The target is a GFA family protein from Hyphomonadaceae, and the binder is a nanobody; residues are numbered sequentially along each chain.

Target sequence: MKTFTGGCQCGAVRYEVDGPLHFSAICHCPSCRKSAGAPMVGWVMFEQARLRCDRKGVTGFASSDGVMRSFCATCGTSLFFEADYLPGLVDITAESLDAPYPEVLPQAQIWTAHETESVKALAGMARFEALPPQS
Starting nanobody: QVQLVESGGGLVQAGGSLRLSCAASGSISGVIYMGWYRQAPGKERELVAAIIIYIGLTYYADSVKGRFTISRDNAKNTVYLQMNSLKPEDTAVYYCAAIEHINELRYWGQGTQVTVSS

Predicted starting complex, target first:
Amino acid sequence: MKTFTGGCQCGAVRYEVDGPLHFSAICHCPSCRKSAGAPMVGWVMFEQARLRCDRKGVTGFASSDGVMRSFCATCGTSLFFEADYLPGLVDITAESLDAPYPEVLPQAQIWTAHETESVKALAGMARFEALPPQS
Amino acid sequence: QVQLVESGGGLVQAGGSLRLSCAASGSISGVIYMGWYRQAPGKERELVAAIIIYIGLTYYADSVKGRFTISRDNAKNTVYLQMNSLKPEDTAVYYCAAIEHINELRYWGQGTQVTVSS
Repeated sequence: MKTFTGGCQCGAVRYEVDGPLHFSAICHCPSCRKSAGAPMVGWVMFEQARLRCDRKGVTGFASSDGVMRSFCATCGTSLFFEADYLPGLVDITAESLDAPYPEVLPQAQIWTAHETESVKALAGMARFEALPPQS
Repeated sequence: QVQLVESGGGLVQAGGSLRLSCAASGSISGVIYMGWYRQAPGKERELVAAIIIYIGLTYYADSVKGRFTISRDNAKNTVYLQMNSLKPEDTAVYYCAAIEHINELRYWGQGTQVTVSS
């Protein structure tokens, strides 16, 4: 089984997780958007027993009964989603992983009914490889 | 606004079998999880078996592994719990539960009694 590594932006939280991964998706739901401050969030589902993380630097928010959304207490990087209705499972934010891992490429987009207008408009936006040119 | 209707409970002798059904209706497109819980008198409600619908991943409590099987009929939006080799300690009210993803809402059925006589 392959080992994936990741952590938060500031380095205070590090984790390792062994496969298999069960699902990889981009979620457009309002809760994920608000929690991460992002127009959509990539998730990769693993087994909790295969996750190794010293959670001393991790804090969380109970967004509903039996649900925990975890993030770095220092830098705020969103890390984990855990729920009592998903026993033994953890969703890890895809962008908290260290390397580009081909295995975590999203297999689906979920909740596109809540896709933002900004996301719908992406194909028509001006694109710059870096910052826009100065005039 | 998910409605859950359970059926299949009853009285059975130890070693026997029962099949529980839970039919979901209403706003079910957002339901990501269906599961079976049970509650014996004087005890807390415990998770027995569950299925994560769109990936088919299943969970079983240790006390029922190898004896109970959860399955799903997508066309009928129905989840089944096949209970084999029943023991008196399996006696409980069995509840179907569903989780709606977007609002994180939990829905419960009314429960069905399973009684296993020794």

Everything told here about structure and binding was computed from modelled interfaces, and none of it was measured.

### Mutant 1: Gly30 to Asn and Tyr33 to Thr

Both changes fell in CDR1 of the binder. Gly30 made only marginal contact with the target's Trp111, while Tyr33 lay against the target's Tyr85. When the two changes were introduced together, the complex with the target was predicted to be far tighter, and the pair was carried forward as the current lead. Asn30 now rested on Trp111. Thr33 kept its contact with Tyr85 and added a hydrogen bond to that residue's backbone. Nearby, Ile32 reached Leu86, Ile52 reached Leu89 and His101 reached Tyr85, although Glu104 lost its packing on Ser64. A likely reason is that a small, polar Thr could bond to the backbone where the bulkier Tyr had not, but the two changes were never separated.

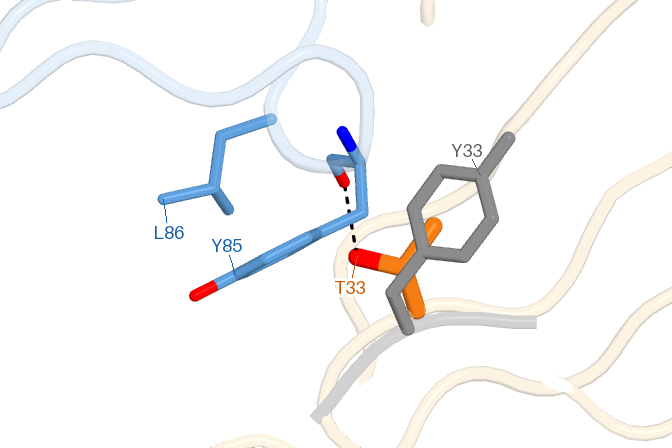
Tyr33 to Thr beside target residues Tyr85 and Leu86, with the old side chain in gray, the new one in orange and the target in blue. Throughout, dashed lines are the polar contacts of just the one model drawn; the text counts only contacts that most of the models share.

### Mutant 2: Tyr54 to Trp

Tyr54, in CDR2, stacked against the target's Phe23. The sequence containing Trp54 was predicted to bind the target more loosely, so Tyr54 stayed. Trp54 still met Phe23 and also touched Met45, so the contacts alone do not explain the loss. The larger side chain may simply have fitted less comfortably.

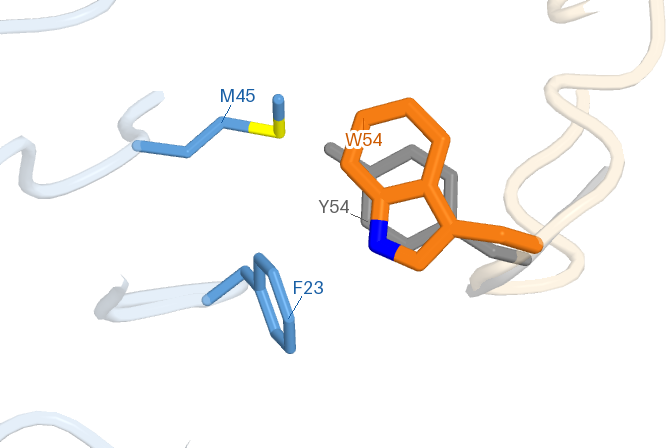
Tyr54 to Trp, shown with target residues Phe23 and Met45.

### Mutant 3: Ile52 to Thr

Ile52, in CDR2, sat against two of the target's leucines, Leu86 and Leu89. Carrying Thr52, the binder was predicted to form an interaction with the target far weaker than that of the current lead, and the change was dropped. Thr52 only grazed the two leucines. Elsewhere, Ile102 lost its contact with His114, and Arg106 lost its salt bridge with Asp84. Thr is smaller and more polar than Ile, which probably suited this greasy spot poorly.

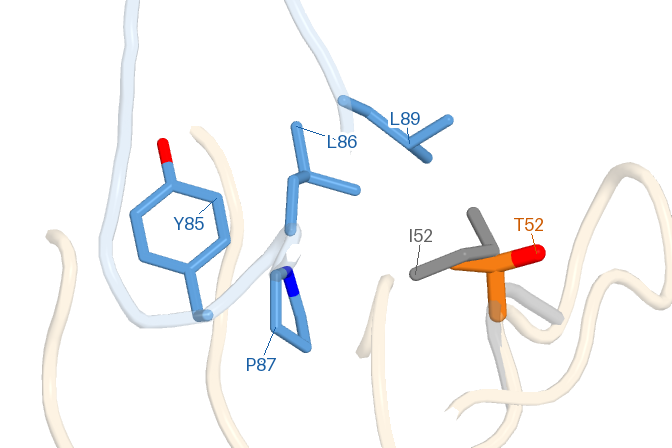
Ile52 to Thr, shown with target residues Tyr85, Leu86, Pro87 and Leu89.

### Mutant 4: Ile32 to Leu

Ile32, in CDR1, packed on the target's Tyr85 and Leu86. When Leu32 was introduced, the complex with the target was predicted to be weaker, and Ile32 was kept. Leu32 touched the same two residues. The two side chains are equally greasy and contain the same number of atoms, so the listed contacts give no reason for the result.

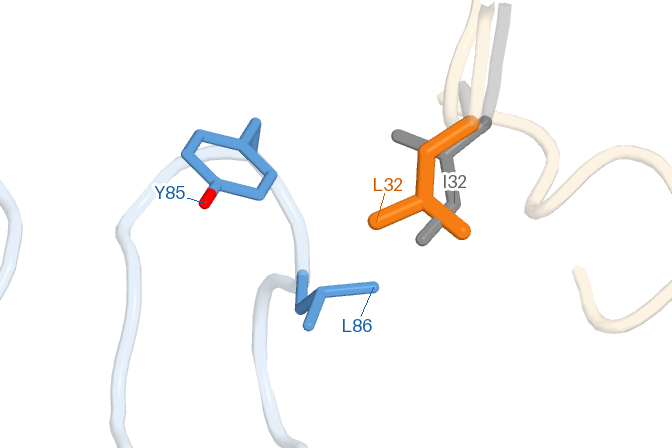
Ile32 to Leu, shown with target residues Tyr85 and Leu86.

### Mutant 5: Tyr54 to Asp

This change returned to Tyr54 and its contact with the target's Phe23. The sequence containing Asp54 was predicted to bind the target far more loosely, so Tyr54 again stayed. The model could not place Asp54 reliably. The probable reason is that a short, negatively charged side chain offers little to an aromatic ring such as Phe23.

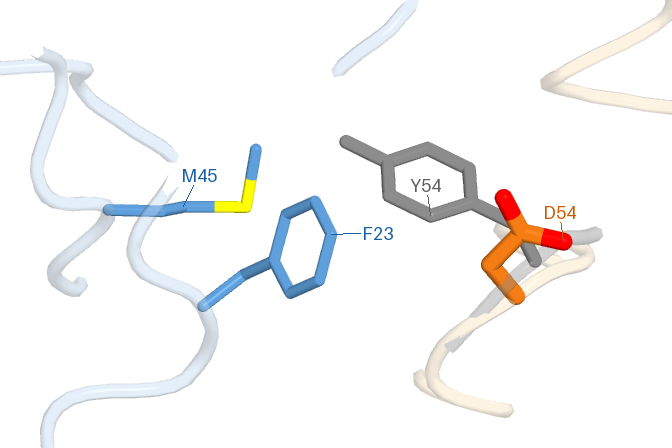
Tyr54 to Asp, shown with target residues Phe23 and Met45.

### Mutant 6: Ala50 to Val and Arg106 to Asn

Ala50, in CDR2, came only marginally near the target's Pro87. Arg106, in CDR3, did more: it hydrogen-bonded to the backbone of the target's Asp65 and formed a salt bridge with Asp84. Carrying both changes, the binder was predicted to form an interaction with the target weaker than that of the current lead, and neither was kept. Val50 gained packing on Pro87, but Asn106 held no lasting contact. Thr33 and Glu104 also lost packing on Tyr85, and Ile102 lost His114. Asn carries no charge to pair with Asp84, which may account for part of the loss, though the pair of changes leaves this untested.

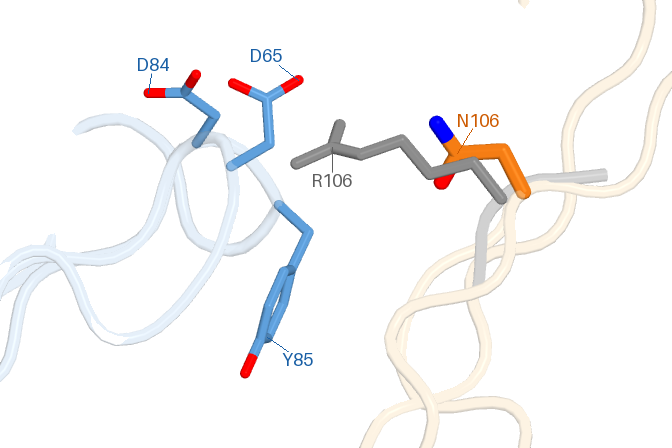
Arg106 to Asn, shown with target residues Asp65, Asp84 and Tyr85.

### Mutant 7: Ile52 to Tyr

Here Ile52, resting on the target's Leu86 and Leu89, was exchanged for a large aromatic residue. When Tyr52 was introduced, the complex with the target was predicted to be far weaker, and Ile52 remained. The position of Tyr52 could not be modelled with confidence. Its bulk was probably too great for a place that Ile had filled.

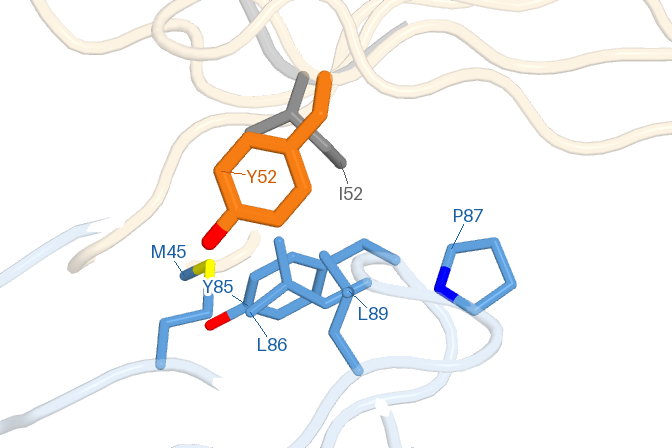
Ile52 to Tyr, shown with target residues Met45, Tyr85, Leu86, Pro87 and Leu89.

### Mutant 8: Ile55 to Ser

Ile55, in CDR2, packed on the target's Phe23. The sequence containing Ser55 was predicted to bind the target far more loosely, so the change was not carried forward. Ser55 kept no stable contact with the target. A small polar side chain likely could not replace the greasy surface that Ile had set against Phe23.

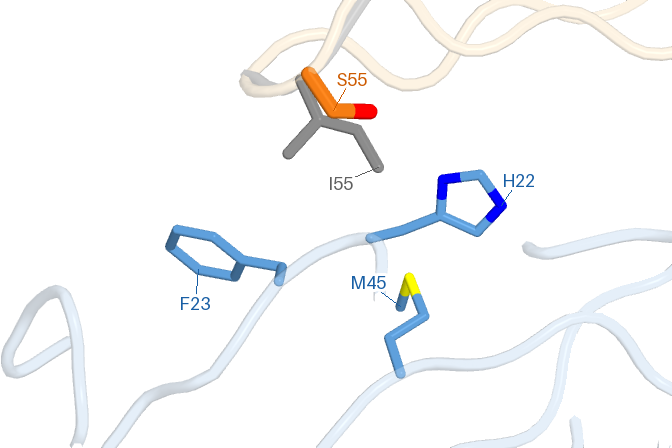
Ile55 to Ser, shown with target residues His22, Phe23 and Met45.

### Mutant 9: Thr33 to Ser and Leu57 to Ile

Thr33 both packed on the target's Tyr85 and hydrogen-bonded to its backbone. Leu57, in CDR2, lay against the target's His22 and Leu89. Carrying Ser33 and Ile57, the binder was predicted to form an interaction with the target weaker than that of the current lead, which therefore stood unchanged. Ser33 preserved the hydrogen bond but lost the packing, while Ile57 touched the same residues as Leu57. Ser lacks the methyl group of Thr, which could explain the lost packing, but the fault cannot be assigned to either change alone.

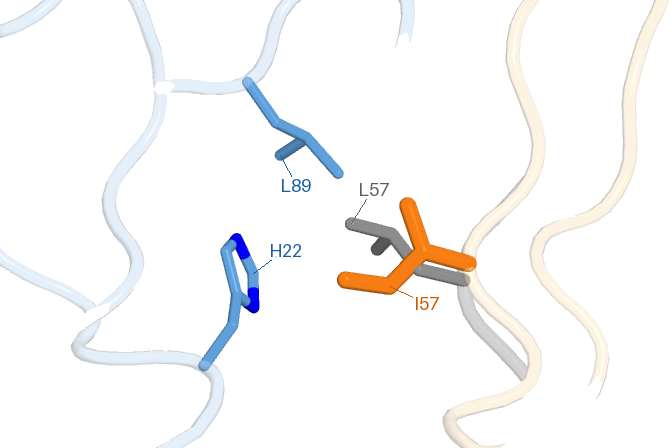
Leu57 to Ile, shown with target residues His22 and Leu89.

### Mutant 10: Ile55 to Asn and Leu57 to Ile

Ile55 packed on the target's Phe23, and Leu57 on His22 and Leu89. When Asn55 and Ile57 were introduced together, the complex with the target was predicted to be far weaker, and both changes were discarded. Asn55 made only slight contact with Phe23 and Met45, and Ile57 held His22 but not Leu89. Ile32 also lost Leu86, and Ile52 lost Leu89. Placing a polar side chain against Phe23 was probably costly, although this mutant does not separate that from the change at 57.

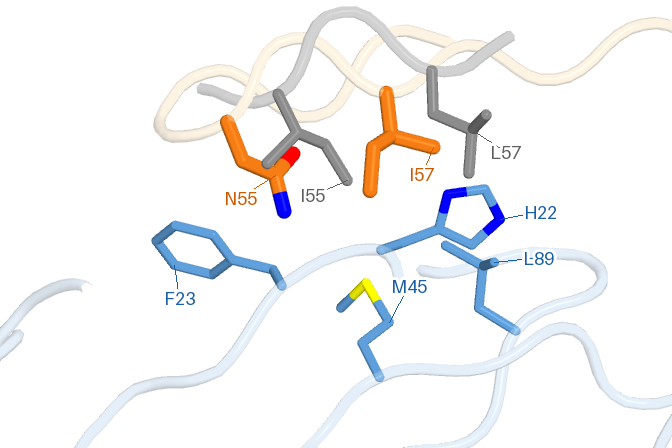
Leu57 to Ile and Ile55 to Asn, shown with target residues His22, Phe23, Met45 and Leu89.

### Mutant 11: Tyr59 to Asp

Tyr59, in CDR2, packed on the target's Pro87. The sequence containing Asp59 was predicted to bind the target far more loosely, and Tyr59 was retained. No dependable position was found for Asp59. A small charged group probably could not supply the broad, largely nonpolar contact that Tyr had given Pro87.

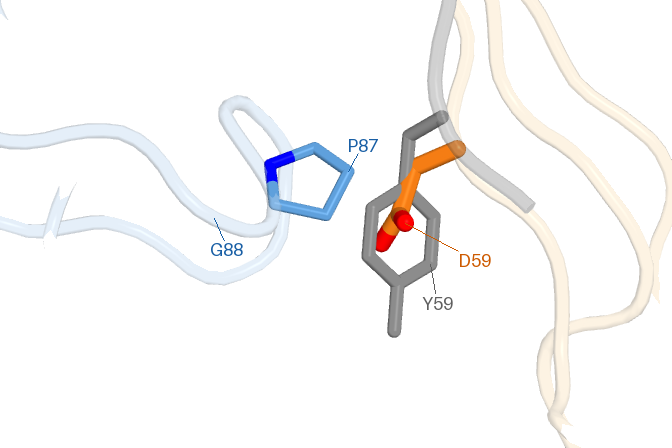
Tyr59 to Asp, shown with target residues Pro87 and Gly88.

### Mutant 12: Tyr59 to Gly and Arg106 to Glu

Tyr59 covered the target's Pro87, while Arg106 bonded to the backbone of Asp65 and paired its charge with Asp84. Carrying Gly59 and Glu106, the binder was predicted to form an interaction with the target far weaker than that of the current lead, and neither change was kept. Neither new residue could be placed reliably. Gly has no side chain to cover Pro87, and Glu brings negative charge towards Asp84; either could have contributed, and their shares are unknown.

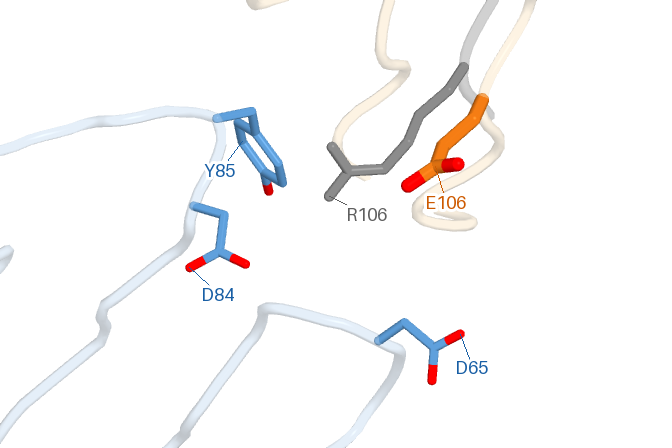
Arg106 to Glu, shown with target residues Asp65, Asp84 and Tyr85.

### Mutant 13: His101 to Val

His101, in CDR3, packed on the target's Tyr85 and Trp111 and hydrogen-bonded to Trp111. When Val101 was introduced, the complex with the target was predicted to be weaker, so His101 stayed. Val101 still packed on both aromatic residues but could not make the hydrogen bond, and Glu104 lost its contact with Tyr85. Whether either loss caused the result is not settled by the contacts.

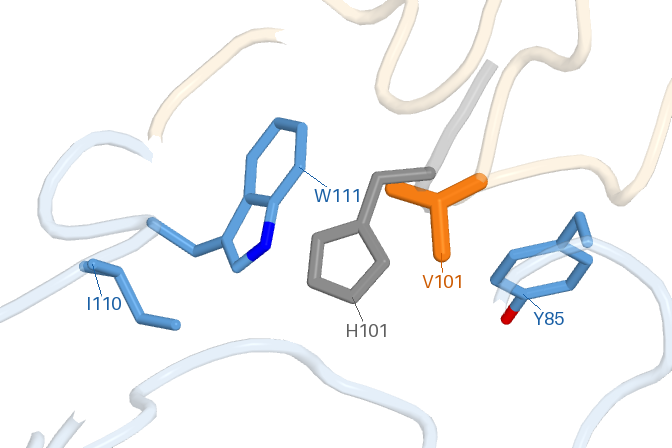
His101 to Val, shown with target residues Tyr85, Ile110 and Trp111.

### Mutant 14: His101 to Pro

The same His101, with its packing on Tyr85 and Trp111 and its hydrogen bond to Trp111, was next exchanged for Pro. The sequence containing Pro101 was predicted to bind the target more tightly, and it became the current lead. Pro101 itself touched only Tyr85. Around it, Ile55 gained Met45, Glu104 packed on Ser64 and Arg106 gained a salt bridge with Asp65; in exchange, Ile32 lost Leu86, and Glu104 lost both its hydrogen bond to Ser64 and its contact with Tyr85. These mixed shifts do not clearly explain the gain, but they suggest that the bond from His101 was dispensable.

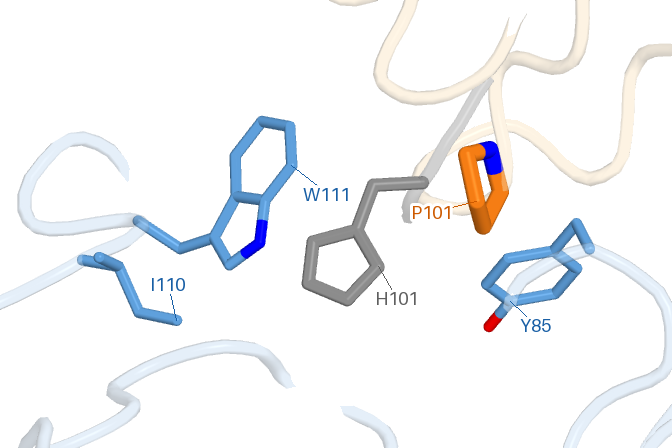
His101 to Pro, shown with target residues Tyr85, Ile110 and Trp111.

### Mutant 15: Ile32 to Val

In the new lead, Ile32 packed on the target's Tyr85 alone. Carrying Val32, the binder was predicted to form an interaction with the target stronger than that of the current lead, and Val32 was carried forward. It packed on Tyr85 and also on Trp111, while Arg106 lost its salt bridge with Asp65. The slightly smaller side chain may have settled better between the two aromatic residues.

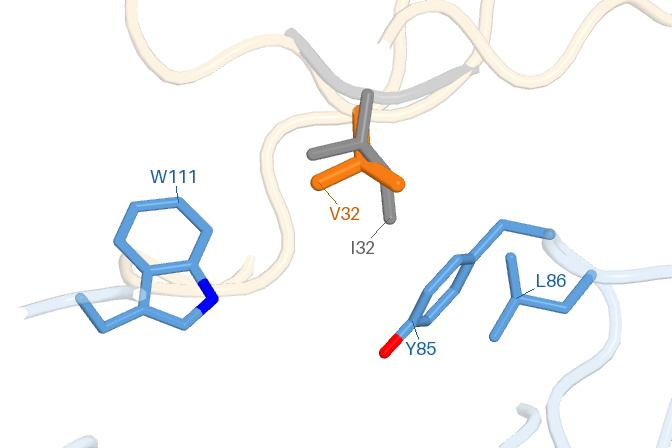
Ile32 to Val, shown with target residues Tyr85, Leu86 and Trp111.

### Mutant 16: Val32 to Tyr

Val32 now packed on the target's Tyr85 and Trp111. When Tyr32 was introduced, the complex with the target was predicted to be weaker, and Val32 was kept. Tyr32 held Tyr85 and met Leu86, but gave up Trp111. Its much greater size probably suited the site less well.

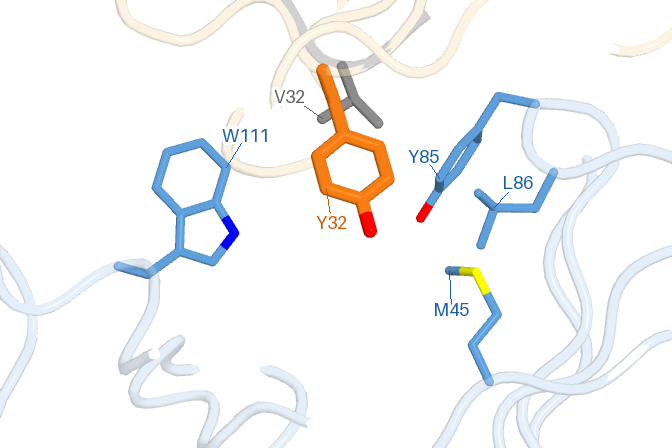
Val32 to Tyr, shown with target residues Met45, Tyr85, Leu86 and Trp111.

### The final design

The best design overall was the lead from mutant 15, with Asn30, Val32, Thr33 and Pro101. It was predicted to bind far more tightly than the starting nanobody.

Final nanobody: QVQLVESGGGLVQAGGSLRLSCAASGSISNVVTMGWYRQAPGKERELVAAIIIYIGLTYYADSVKGRFTISRDNAKNTVYLQMNSLKPEDTAVYYCAAIEPINELRYWGQGTQVTVSS

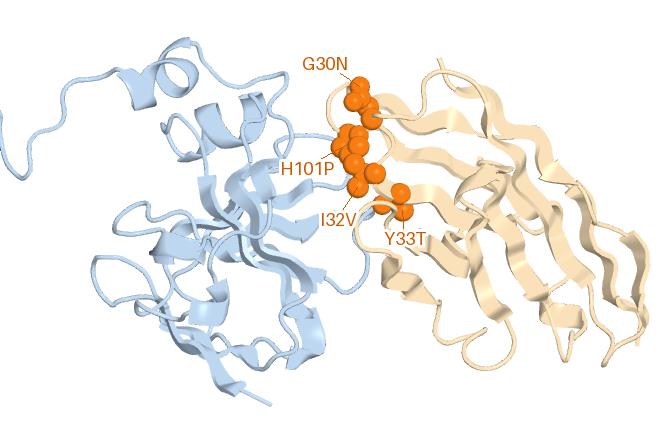
The whole final complex, with the target in pale blue, the binder in pale orange and the side chains that differ from the start as orange spheres.

### What this target favors in a binder

The predictions favor a largely greasy CDR2 surface. Position 52 favored Ile, next to the target's Leu86; both the smaller, polar Thr and the bulky Tyr were costly. Position 55 also favored Ile, against Phe23 and Met45, and polar replacements there should be avoided, though Asn was tested only alongside another change. Tyr suited position 54, beside Phe23, better than Trp and far better than Asp. Tyr59 was the best choice seen against Pro87, and Asp there was clearly unfavorable. Leu57 is the cautious choice, since Ile was tried only in company.

In CDR1, the predictions favor a compact greasy residue at 32, with Val ahead of Ile, and Leu and Tyr both poorer in the leads where they were tried. Thr33 offers a hydrogen bond to the backbone of Tyr85 as well as packing, and Asn30 adds contact with Trp111, but their separate contributions remain unknown.

In CDR3, Pro was favored at 101 over His, and Val was not, for reasons the contacts leave open. Arg106 faces the acidic Asp65 and Asp84, so a positive charge is the sensible choice, and neutral or negative replacements are best avoided, with the reservation that both were tested only in pairs.